# Mutating an antibody Fv against a YbgC/YbaW family acyl-CoA thioester hydrolase

The target was a bacterial YbgC/YbaW family acyl-CoA thioester hydrolase.

Target sequence: MLEMQIQPRFQETDALGHINNTVPAVWFESARDPLFRIFSPDLDVHNWHLIIAGYTVQFKRELFYGQSVTIKTGVRRIGSSSFTIWQEAWQQGELAVTGETTLIHFDYRARQSIPLSETHREGLRAWLIES

Starting Fv, numbered sequentially along its heavy (H:) and light (L:) chains: VH: EVQLVESGGGLIQPGGSLRLSCAASGLTLSDYAMSWVRQAPGKGLEWVSVILRGGRTFYADSVKGRFTISRDNSKNTLYLQMNSLRAEDTAVYYCARMLGRMDSWGQGTLVTVSS VL: DIQMTQSPSSLSASVGDRVTITCQASQDILDDLNWYQQKPGKAPKLLIYDATSLQTGVPSRFSGSGSGTDFTFTISSLQPEDIATYYCQQDSYLPLTFGQGTRLEIK

The two are predicted to dock like this:
């Protein structure tokens, strides 16, 4: 799985001294960029062919300021025009948050899904999570 | 009206101890993060310490191990226990309420550390 | 630690002038920047938070802009009561750090 180290910002804490429950979704979004570069190497919004079909976030433990967080990102499933990203947020060796996001390869002009190319599949396959 | 009033400042010799108090009215201290910020005479502002609503505390490196932030919810009062005082701790000390940022400040109390 | 550098250190201007103060962070702090006003012998007063948001009760002649590392504080038309020292302060990471201050005088 891809790994990204995050230092939580003090501004990201809630009134109880824990990281706000909306923050991990933002970290997960940033951590998807390496996978998105398979489709758009420069992340150019004018050449963008992905749409998010949906995502879930599950909270297992609280996250705290002052300790780094490791975001792990992998590919769970590759469909014909879609793929599923699996993400985990770890702090102090404990799993705190999980996320699952479904992306669709999409033609905005035609407003239709389009098949993943073999190049796309090859790029995604490099990060496929084995069960 | 939110009001914060610091007290307990004074003249102390190096190595001495003082406890500063910050009495609050118009707010319940336990509902907020609270900070101490100091200002040496003629100098800029320096953050000293914060206590979060959940009770976690953090300190500037220059005071860590010497200063202790605490609060007494029954008295609605914030404290700064200052031990092993040094000349460079001479400053006006402010308490501030944090509602995301330091939006309410007290008037300050002067601590002078001198032989 | 994140260092905050203000420019200029002091400034003289006339009533009605546009005043600009800059603040530079030693690393990216997104929009986690606050501006304070401190009059002689008084506690600091929050004017602007999150780089651009005006605190309740603060006159609209005060404004802030910028993100990342470069931030600007502006008084659109200087008033006599604006004589003070102004500080920027970041709250992205502890320790919370302030700029060295900008002393503003009326000429």
């Amino acid at each position: 799985m891809l790994e990204m180290q995050i230092q939580p910002r003090f501004q990201e804490t809630d009134a109880l001294g824990h990281i706000n429950n909306t923050v991990p979704a933002v970290w997960f979004e940033s951590a998807r960029d390496p996978l998105f570069r398979i489709f758009s190497p420069d992340l150019d919004v004018h050449n963008w062919h992905l749409i998010i079909a949906g995502y879930t976030v599950q909270f297992k433990r609280e996250l705290f300021y002052g300790q780094s967080v490791t975001i792990k990102t992998g590919v769970r499933r590759i469909g014909s025009s879609s793929f599923t990203i699996w993400q985990e947020a770890w702090q102090q060796g404990e799993l705190a948050v999980t996320g699952e996001t479904t992306l669709i390869h999409f033609d905005y002009r035609a407003r239709q899904s389009i098949p993943l190319s073999e190049t796309h599949r090859e790029g995604l396959r490099a990060w496929l999570i084995e069960s | 009206e939110v009001q914060l009033v610091e007290s307990g400042g004074g003249l102390i010799q190096p190595g001495g101890s003082l406890r500063l108090s910050c009495a609050a009215s118009g707010l319940t201290l336990s509902d907020y993060a609270m900070s101490w910020v100091r200002q040496a005479p003629g100098k800029g502002l320096e953050w000293v310490s914060v206590i979060l609503r959940g009770g976690r505390t953090f300190y500037a490196d220059s005071v860590k191990g010497r200063f202790t932030i605490s609060r007494d919810n029954s008295k609605n009062t914030l404290y700064l226990q200052m031990n092993s005082l040094r000349a460079e701790d001479t400053a006006v000390y402010y308490c501030a309420r944090m509602l995301g940022r330091m939006d309410s400040w007290g008037q300050g109390t002067l601590v002078t550390v001198s032989s | 630690d994140i260092q905050m550098t203000q420019s200029p250190s002091s400034l003289s201007a006339s009533v009605g002038d546009r005043v600009t103060i800059t603040c530079q962070a030693s690393q990216d702090i997104l929009d986690d920047l606050n501006w304070y006003q401190q009059k002689p012998g008084k506690a600091p007063k929050l004017l602007i938070y999150d780089a651009t948001s005006l605190q309740t009760g603060v006159p609209s002649r005060f404004s802030g802009s910028g993100s990342g590392t470069d931030f600007t504080f502006t008084i659109s038309s200087l008033q006599p009561e604006d004589i003070a020292t102004y500080y920027c302060q970041q709250d992205s990471y502890l320790p919370l750090t302030f700029g060295q201050g900008t002393r503003l005088e009326i000429k």

All structures and binding outcomes here were predicted by computation, and none was measured experimentally.

## L:p.Leu30Val and L:p.Leu94Lys

In the starting Fv, the first parent, L:Leu30 rested against target Arg9. L:Leu94 touched target Phe10 and Tyr65, and its backbone hydrogen-bonded to the latter. The mutant ranked lower and was discarded. It could not be placed reliably on the target; a charge beside those aromatic rings may have been costly, although neither mutation was tested alone.

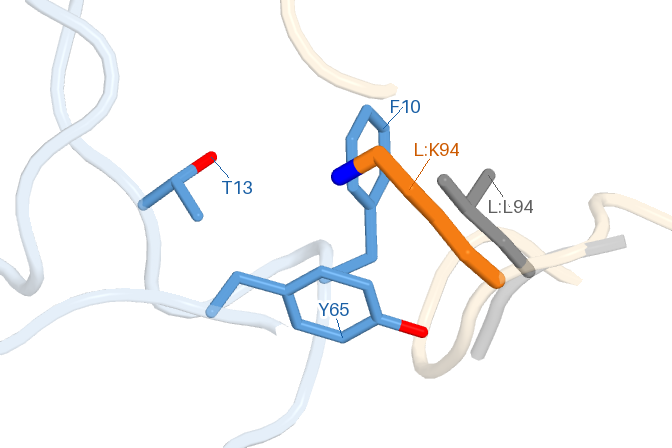
L:p.Leu94Lys is laid onto the parent's pose near target Phe10, Thr13 and Tyr65, with the old side chain gray, the new one orange and target residues blue. The close-ups each come from a single predicted structure, whose polar contacts are dashed; the discussion ignores those that don't recur across predictions.

## L:p.Leu30Lys and L:p.Ser92Asn

L:Leu30 contacted target Arg9, while L:Ser92 formed a backbone-to-backbone hydrogen bond with target Phe10. The rank was essentially unchanged, and the parent was retained. Both contacts survived, and L:Asp50 gained a hydrogen bond to target Gln11. Lysine's aliphatic stem probably stood in for leucine, and the backbone bond did not require serine.

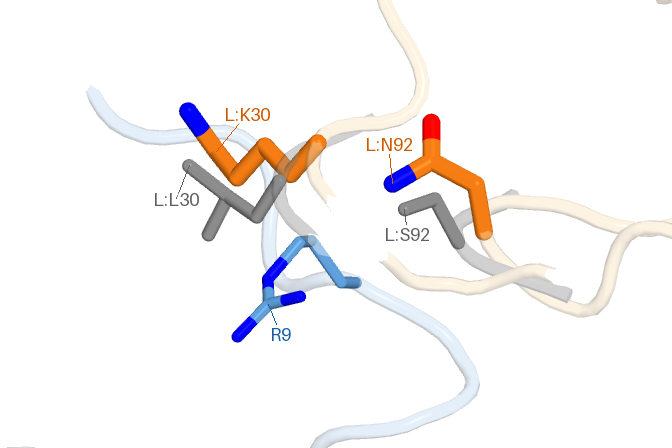
L:p.Ser92Asn and L:p.Leu30Lys are shown with target Arg9.

## L:p.Leu94Phe

An aromatic ring replaced the CDR-L3 leucine lying against target Phe10 and Tyr65. This mutation was predicted to destabilize the complex and was dropped. No dependable binding geometry emerged, perhaps because the site had too little room for the ring.

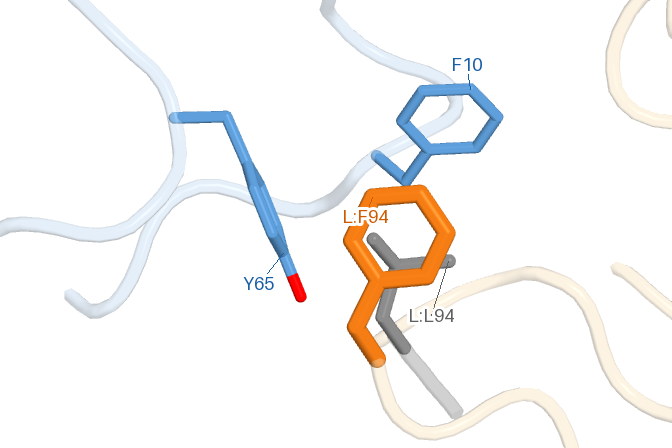
L:p.Leu94Phe is shown with target Phe10 and Tyr65.

## L:p.Leu94Thr

The same leucine, beside target Phe10 and Tyr65, became a smaller residue bearing a hydroxyl. The mutant ranked higher and became the parent. L:Thr94 kept leucine's packing and backbone bond and added a side-chain hydrogen bond to target Tyr65, suggesting that the site suited a compact residue with both polar and nonpolar parts.

CDR-H2 contacts also shifted. H:Val50 met target Phe10, H:Phe58 reached target Gly66, and H:Arg53 bonded to the backbone of target Ala15. Meanwhile, H:Leu52 left target Gly17 and H:Arg56 lost its bond to target Tyr65.

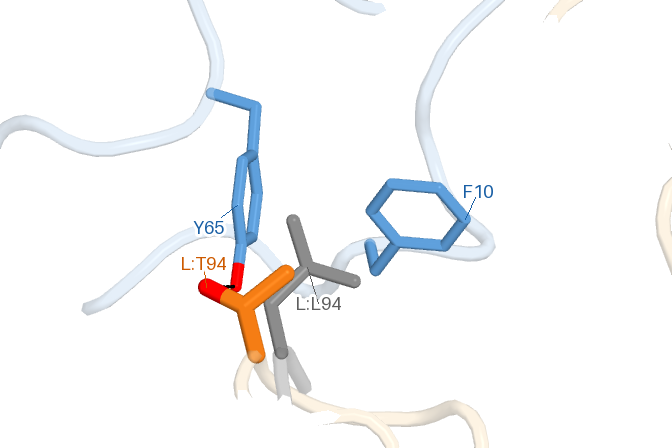
L:p.Leu94Thr is shown with target Phe10 and Tyr65.

## L:p.Thr94His

Histidine replaced the threonine that touched target Phe10 and hydrogen-bonded to target Tyr65. Strong destabilization of the complex was predicted, so threonine stayed. The mutant's placement was uncertain. As with phenylalanine, the ring was probably too bulky, even though this one could form hydrogen bonds.

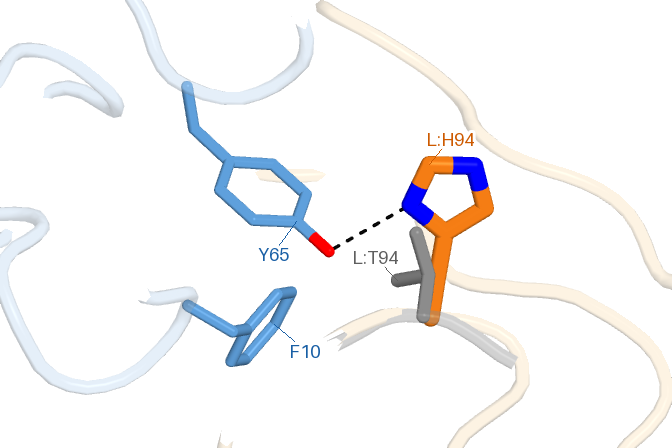
L:p.Thr94His is shown with target Phe10 and Tyr65.

## H:p.Val50Tyr and H:p.Arg56Phe

In CDR-H2, H:Val50 touched target Phe10 and H:Arg56 lay against target Phe64. The double mutant ranked far lower and was rejected. It yielded no trustworthy pose. Tyrosine may have crowded target Phe10, but replacing the flexible, charged arginine could also have mattered.

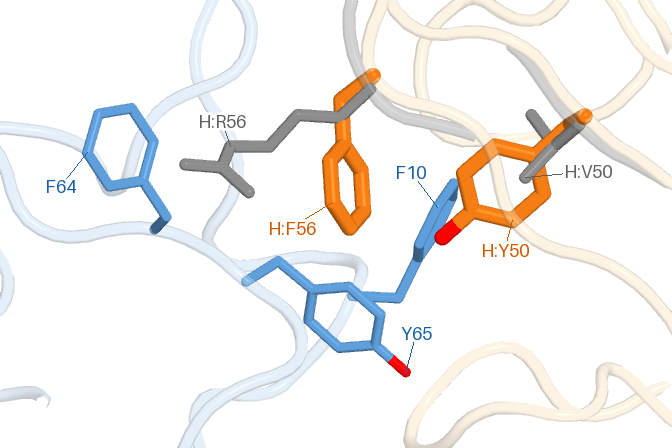
H:p.Arg56Phe and H:p.Val50Tyr are laid onto the parent's pose with target Phe10, Phe64 and Tyr65.

## H:p.Gly54Asn

H:Gly54 in CDR-H2 only grazed target Leu16. With asparagine there, the mutant ranked about level with the parent, which was kept. H:Asn54 settled against target Gly17 and hydrogen-bonded to its backbone. The cost of removing water from the amide may have offset those contacts.

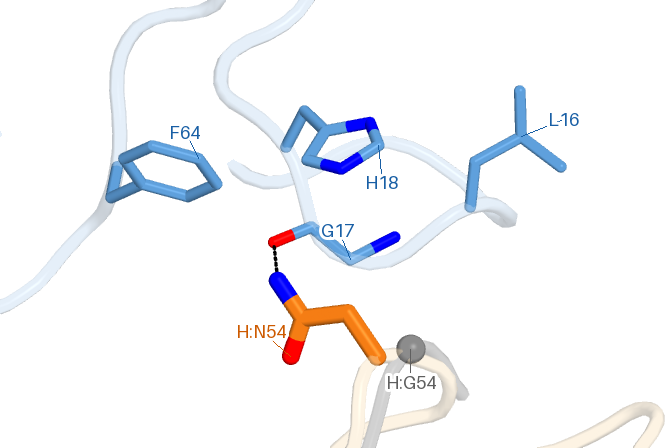
H:p.Gly54Asn is shown with target Leu16, Gly17, His18 and Phe64.

## H:p.Ala33Phe, H:p.Arg53Ser and H:p.Gly100Arg

H:Ala33 in CDR-H1 made no lasting contact. H:Arg53 lay across target Ala15 and Leu16, bonding to the former's backbone, and the backbone of H:Gly100 in CDR-H3 bonded to target Gln11. Together the mutations were predicted to stabilize the complex, and all were carried forward.

H:Phe33 now covered target Phe10, Thr13 and Gly17. H:Ser53 hydrogen-bonded to the target backbone at Ala15 and Gly17, while H:Arg100 preserved glycine's bond. The ring plausibly filled empty space while serine fitted close to the target loop, but their contributions were not separated.

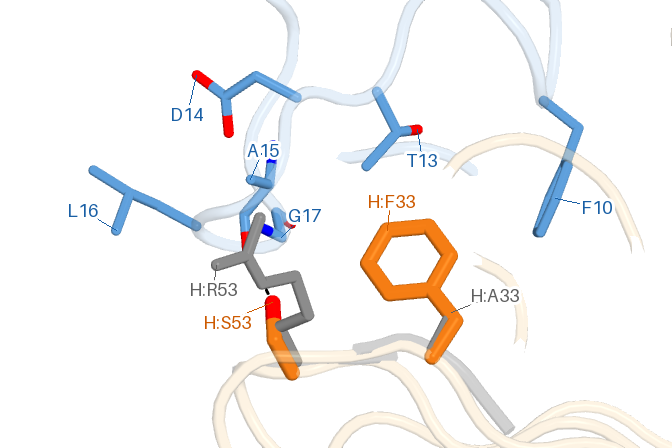
H:p.Arg53Ser and H:p.Ala33Phe are shown with target Phe10 and Thr13 through Gly17.

## H:p.Phe33Trp, H:p.Phe58Leu and L:p.Tyr93Phe

H:Phe33 contacted target Phe10, Thr13 and Gly17, and H:Phe58 covered target Tyr65 and Gly66. L:Tyr93 touched target Gln7 and Arg9, bonding to the former's backbone. The combination ranked lower and was set aside.

H:Trp33 traded target Gly17 for packing and a hydrogen bond at Ala15, H:Leu58 traded target Gly66 for Phe10, and L:Phe93 lacked tyrosine's bond. H:Ser53 also released target Gly17, and H:Arg56 left target Phe64. These scattered losses apparently outweighed the gains.

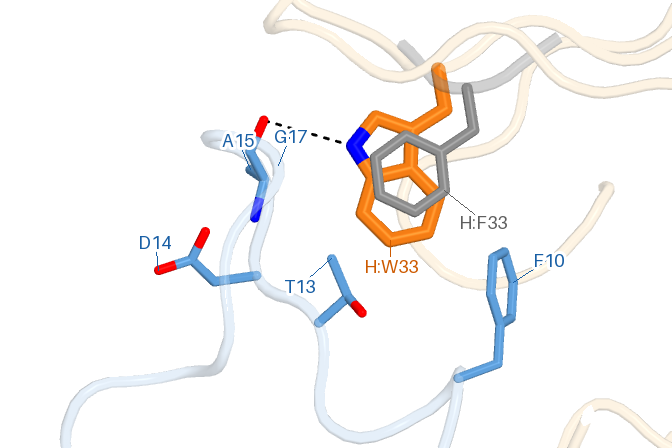
H:p.Phe33Trp is shown with target Phe10, Thr13, Asp14, Ala15 and Gly17.

## H:p.Arg100Tyr

H:Arg100 held target Gln11 through a bond from its own backbone. Predicted stability hardly changed with tyrosine, and arginine remained. H:Tyr100 merely skimmed target Gln11 and Thr13 through Ala15, but L:Asp50 gained a hydrogen bond to target Gln11, which may have compensated.

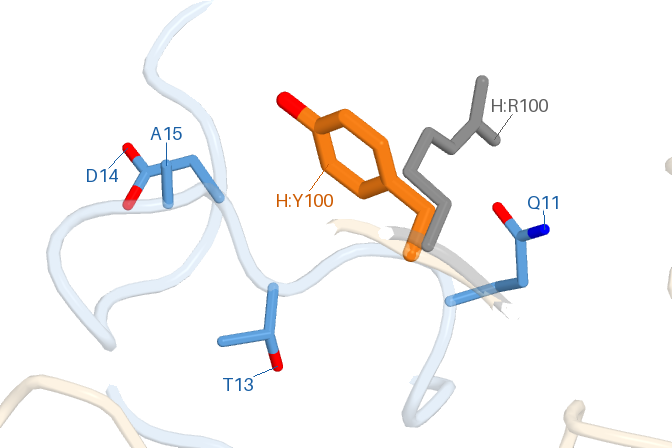
H:p.Arg100Tyr is shown with target Gln11, Thr13, Asp14 and Ala15.

## H:p.Arg56Lys and L:p.Thr94Ser

H:Arg56 leaned on target Phe64, while L:Thr94 touched target Phe10 and Tyr65 and bonded to the latter. These conservative mutations were predicted to destabilize the complex and were not kept. L:Ser94 retained the hydrogen bonding but lost the packing, presumably for want of threonine's methyl group. H:Lys56 left target Phe64 and bonded to the backbone of target Tyr65. At target Gln11, L:Asp50 gained a bond while H:Arg100 exchanged its bond for packing. Reduced contact with the target's aromatic rings, through either mutation, was a likely cause.

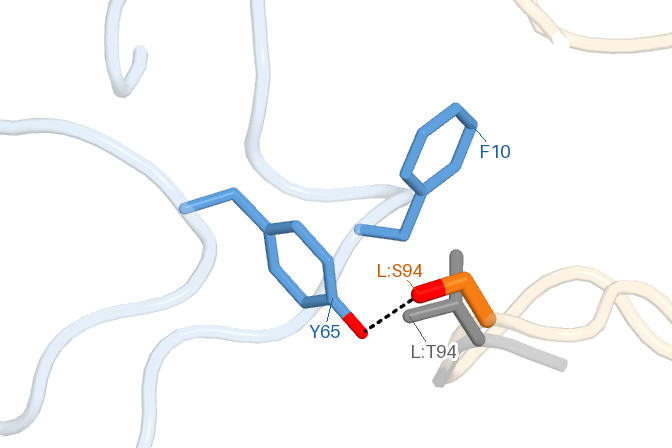
L:p.Thr94Ser is shown with target Phe10 and Tyr65.

## H:p.Leu52Lys, L:p.Asp32Gln and L:p.Tyr93Trp

H:Leu52 abutted target Phe10. L:Asp32 formed a salt bridge with target Arg9 and touched target Gln11, and L:Tyr93 engaged target Gln7 and Arg9. Ranking far lower, this mutant was abandoned. Its contacts could not be modelled with confidence. A charge beside target Phe10, removal of the salt bridge's acid and tryptophan's bulk were all possible causes.

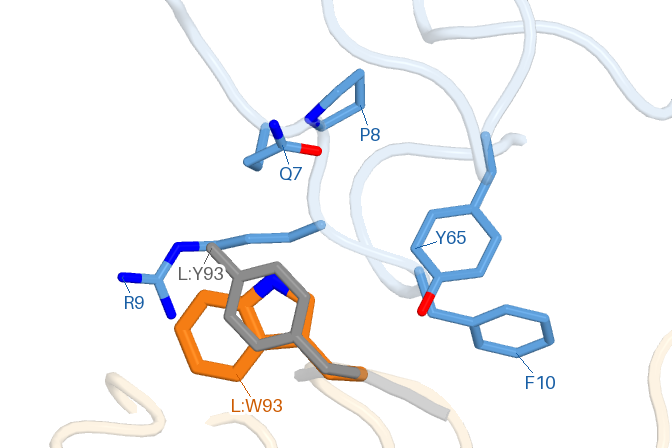
L:p.Tyr93Trp is shown with target Gln7 through Phe10 and Tyr65.

## H:p.Gly54Asn and H:p.Arg101Gln

H:Gly54 brushed target Leu16 and Gly17, and H:Arg101 in CDR-H3 had no consistent target partner. The pair ranked higher, giving a new parent. H:Asn54 again met target Gly17 and bonded to its backbone, whereas H:Gln101 scarcely reached target Gln11. H:Ser53 lost its bond to target Gly17, as did H:Arg100 to target Gln11.

The contacts did not clearly explain the gain. Because H:p.Gly54Asn alone had been neutral in an earlier parent, removal of the positive charge or the asparagine's altered surroundings may have contributed.

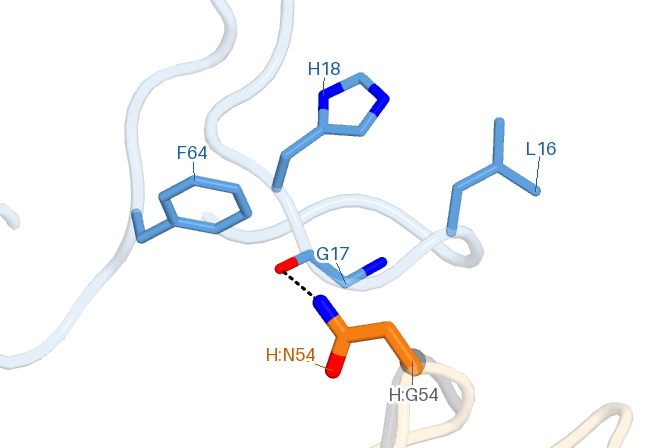
H:p.Gly54Asn is shown with target Leu16, Gly17, His18 and Phe64.

## H:p.Ser53Asn, L:p.Ser92Phe and L:p.Thr94Ile

H:Ser53 and L:Ser92 bonded to the target backbone at Ala15 and Phe10, respectively, and L:Thr94 engaged target Phe10 and Tyr65. The mutations were predicted to destabilize the complex greatly, leaving the parent in place.

L:Ile94 kept the packing and backbone bond but lacked the hydroxyl's bond to target Tyr65, and H:Met98 left target Phe10. Yet H:Asn53 added contacts with target Leu16 and Gly17, L:Phe92 with target Arg9, and L:Tyr93 with target Tyr65. The missing hydroxyl or crowding may have hurt, though the contacts did not account for so large a drop.

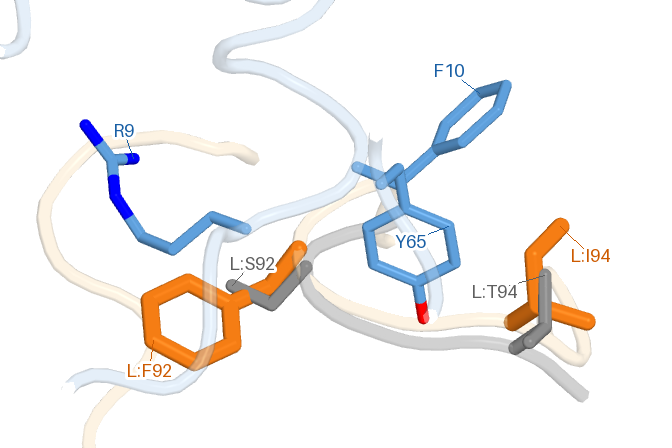
L:p.Thr94Ile and L:p.Ser92Phe are shown with target Arg9, Phe10 and Tyr65.

## H:p.Gly55Asp, H:p.Leu99Asp and L:p.Leu96His

Neither H:Gly55 in CDR-H2 nor H:Leu99 in CDR-H3 touched the target persistently, while L:Leu96 in CDR-L3 adjoined target Phe10. This mutant ranked higher and replaced the parent. L:His96 still met target Phe10, and the aspartates found no regular target partner. H:Arg100 regained hydrogen bonding with target Gln11 and H:Phe58 touched target Gly66, but H:Met98 left target Phe10 and L:Tyr93 left target Gln7. The benefit may have been indirect, through loop shape or charge, and could not be assigned to one mutation.

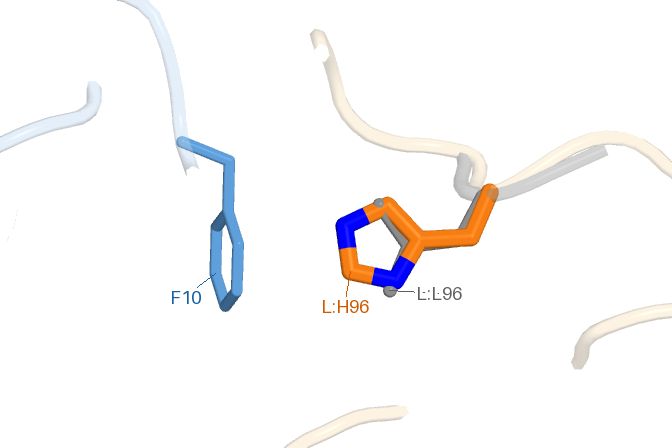
L:p.Leu96His is shown with target Phe10.

## H:p.Ser53Phe and H:p.Arg56Pro

H:Ser53 and H:Arg56 bonded to the target backbone at Ala15 and Tyr65, respectively, and the arginine also touched target Phe64. The mutant ranked much lower and was not adopted. H:Phe53 spread over target Ala15 through Gly17 without hydrogen bonding, H:Pro56 made no sustained contact, and H:Asn54 lost target Gly17, although L:Tyr93 regained target Gln7. The bulky ring and rigid proline together probably disrupted CDR-H2's fit to the target backbone.

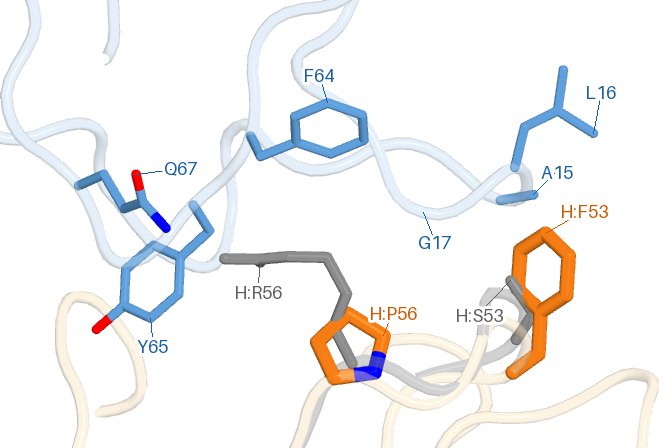
H:p.Ser53Phe and H:p.Arg56Pro are shown with target Ala15 through Gly17, Phe64, Tyr65 and Gln67.

## The final design

The best design combined H:p.Ala33Phe, H:p.Arg53Ser, H:p.Gly54Asn, H:p.Gly55Asp, H:p.Leu99Asp, H:p.Gly100Arg, H:p.Arg101Gln, L:p.Leu94Thr and L:p.Leu96His. It ranked far higher than the starting Fv, and its interface was predicted with confidence.

Final sequence: VH: EVQLVESGGGLIQPGGSLRLSCAASGLTLSDYFMSWVRQAPGKGLEWVSVILSNDRTFYADSVKGRFTISRDNSKNTLYLQMNSLRAEDTAVYYCARMDRQMDSWGQGTLVTVSS VL: DIQMTQSPSSLSASVGDRVTITCQASQDILDDLNWYQQKPGKAPKLLIYDATSLQTGVPSRFSGSGSGTDFTFTISSLQPEDIATYYCQQDSYTPHTFGQGTRLEIK

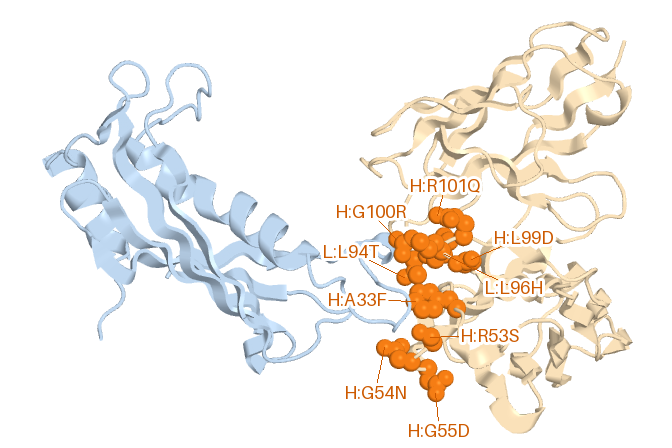
The whole final complex is shown with the target pale blue, the binder pale orange and side chains differing from the start as orange spheres.

## What the target wanted from a binder

The predictions favored surrounding target Phe10 with aromatic and compact side chains: H:Phe33, H:Val50, H:Leu52, L:Thr94 and L:His96. The clearest preference was for L:Thr94, which combined packing with a hydroxyl for target Tyr65. Nearby, the long H:Arg56 and aromatic H:Phe58 covered target Phe64 through Gly66.

Favored designs also kept polar partners around this core. Acidic L:Asp32 paired with target Arg9, L:Asp91 and H:Arg100 engaged target Gln11, and the backbone of L:Ser92 bonded to target Phe10. The small, polar H:Ser53 and H:Asn54 met the target backbone at Ala15 and Gly17.

The predictions disfavored rings in place of L:Thr94. Less certainly, because the mutations came in groups, they also disfavored losing that residue's methyl or hydroxyl, placing lysine near target Phe10, removing the salt bridge, enlarging H:Val50 or H:Ser53, and replacing H:Arg56.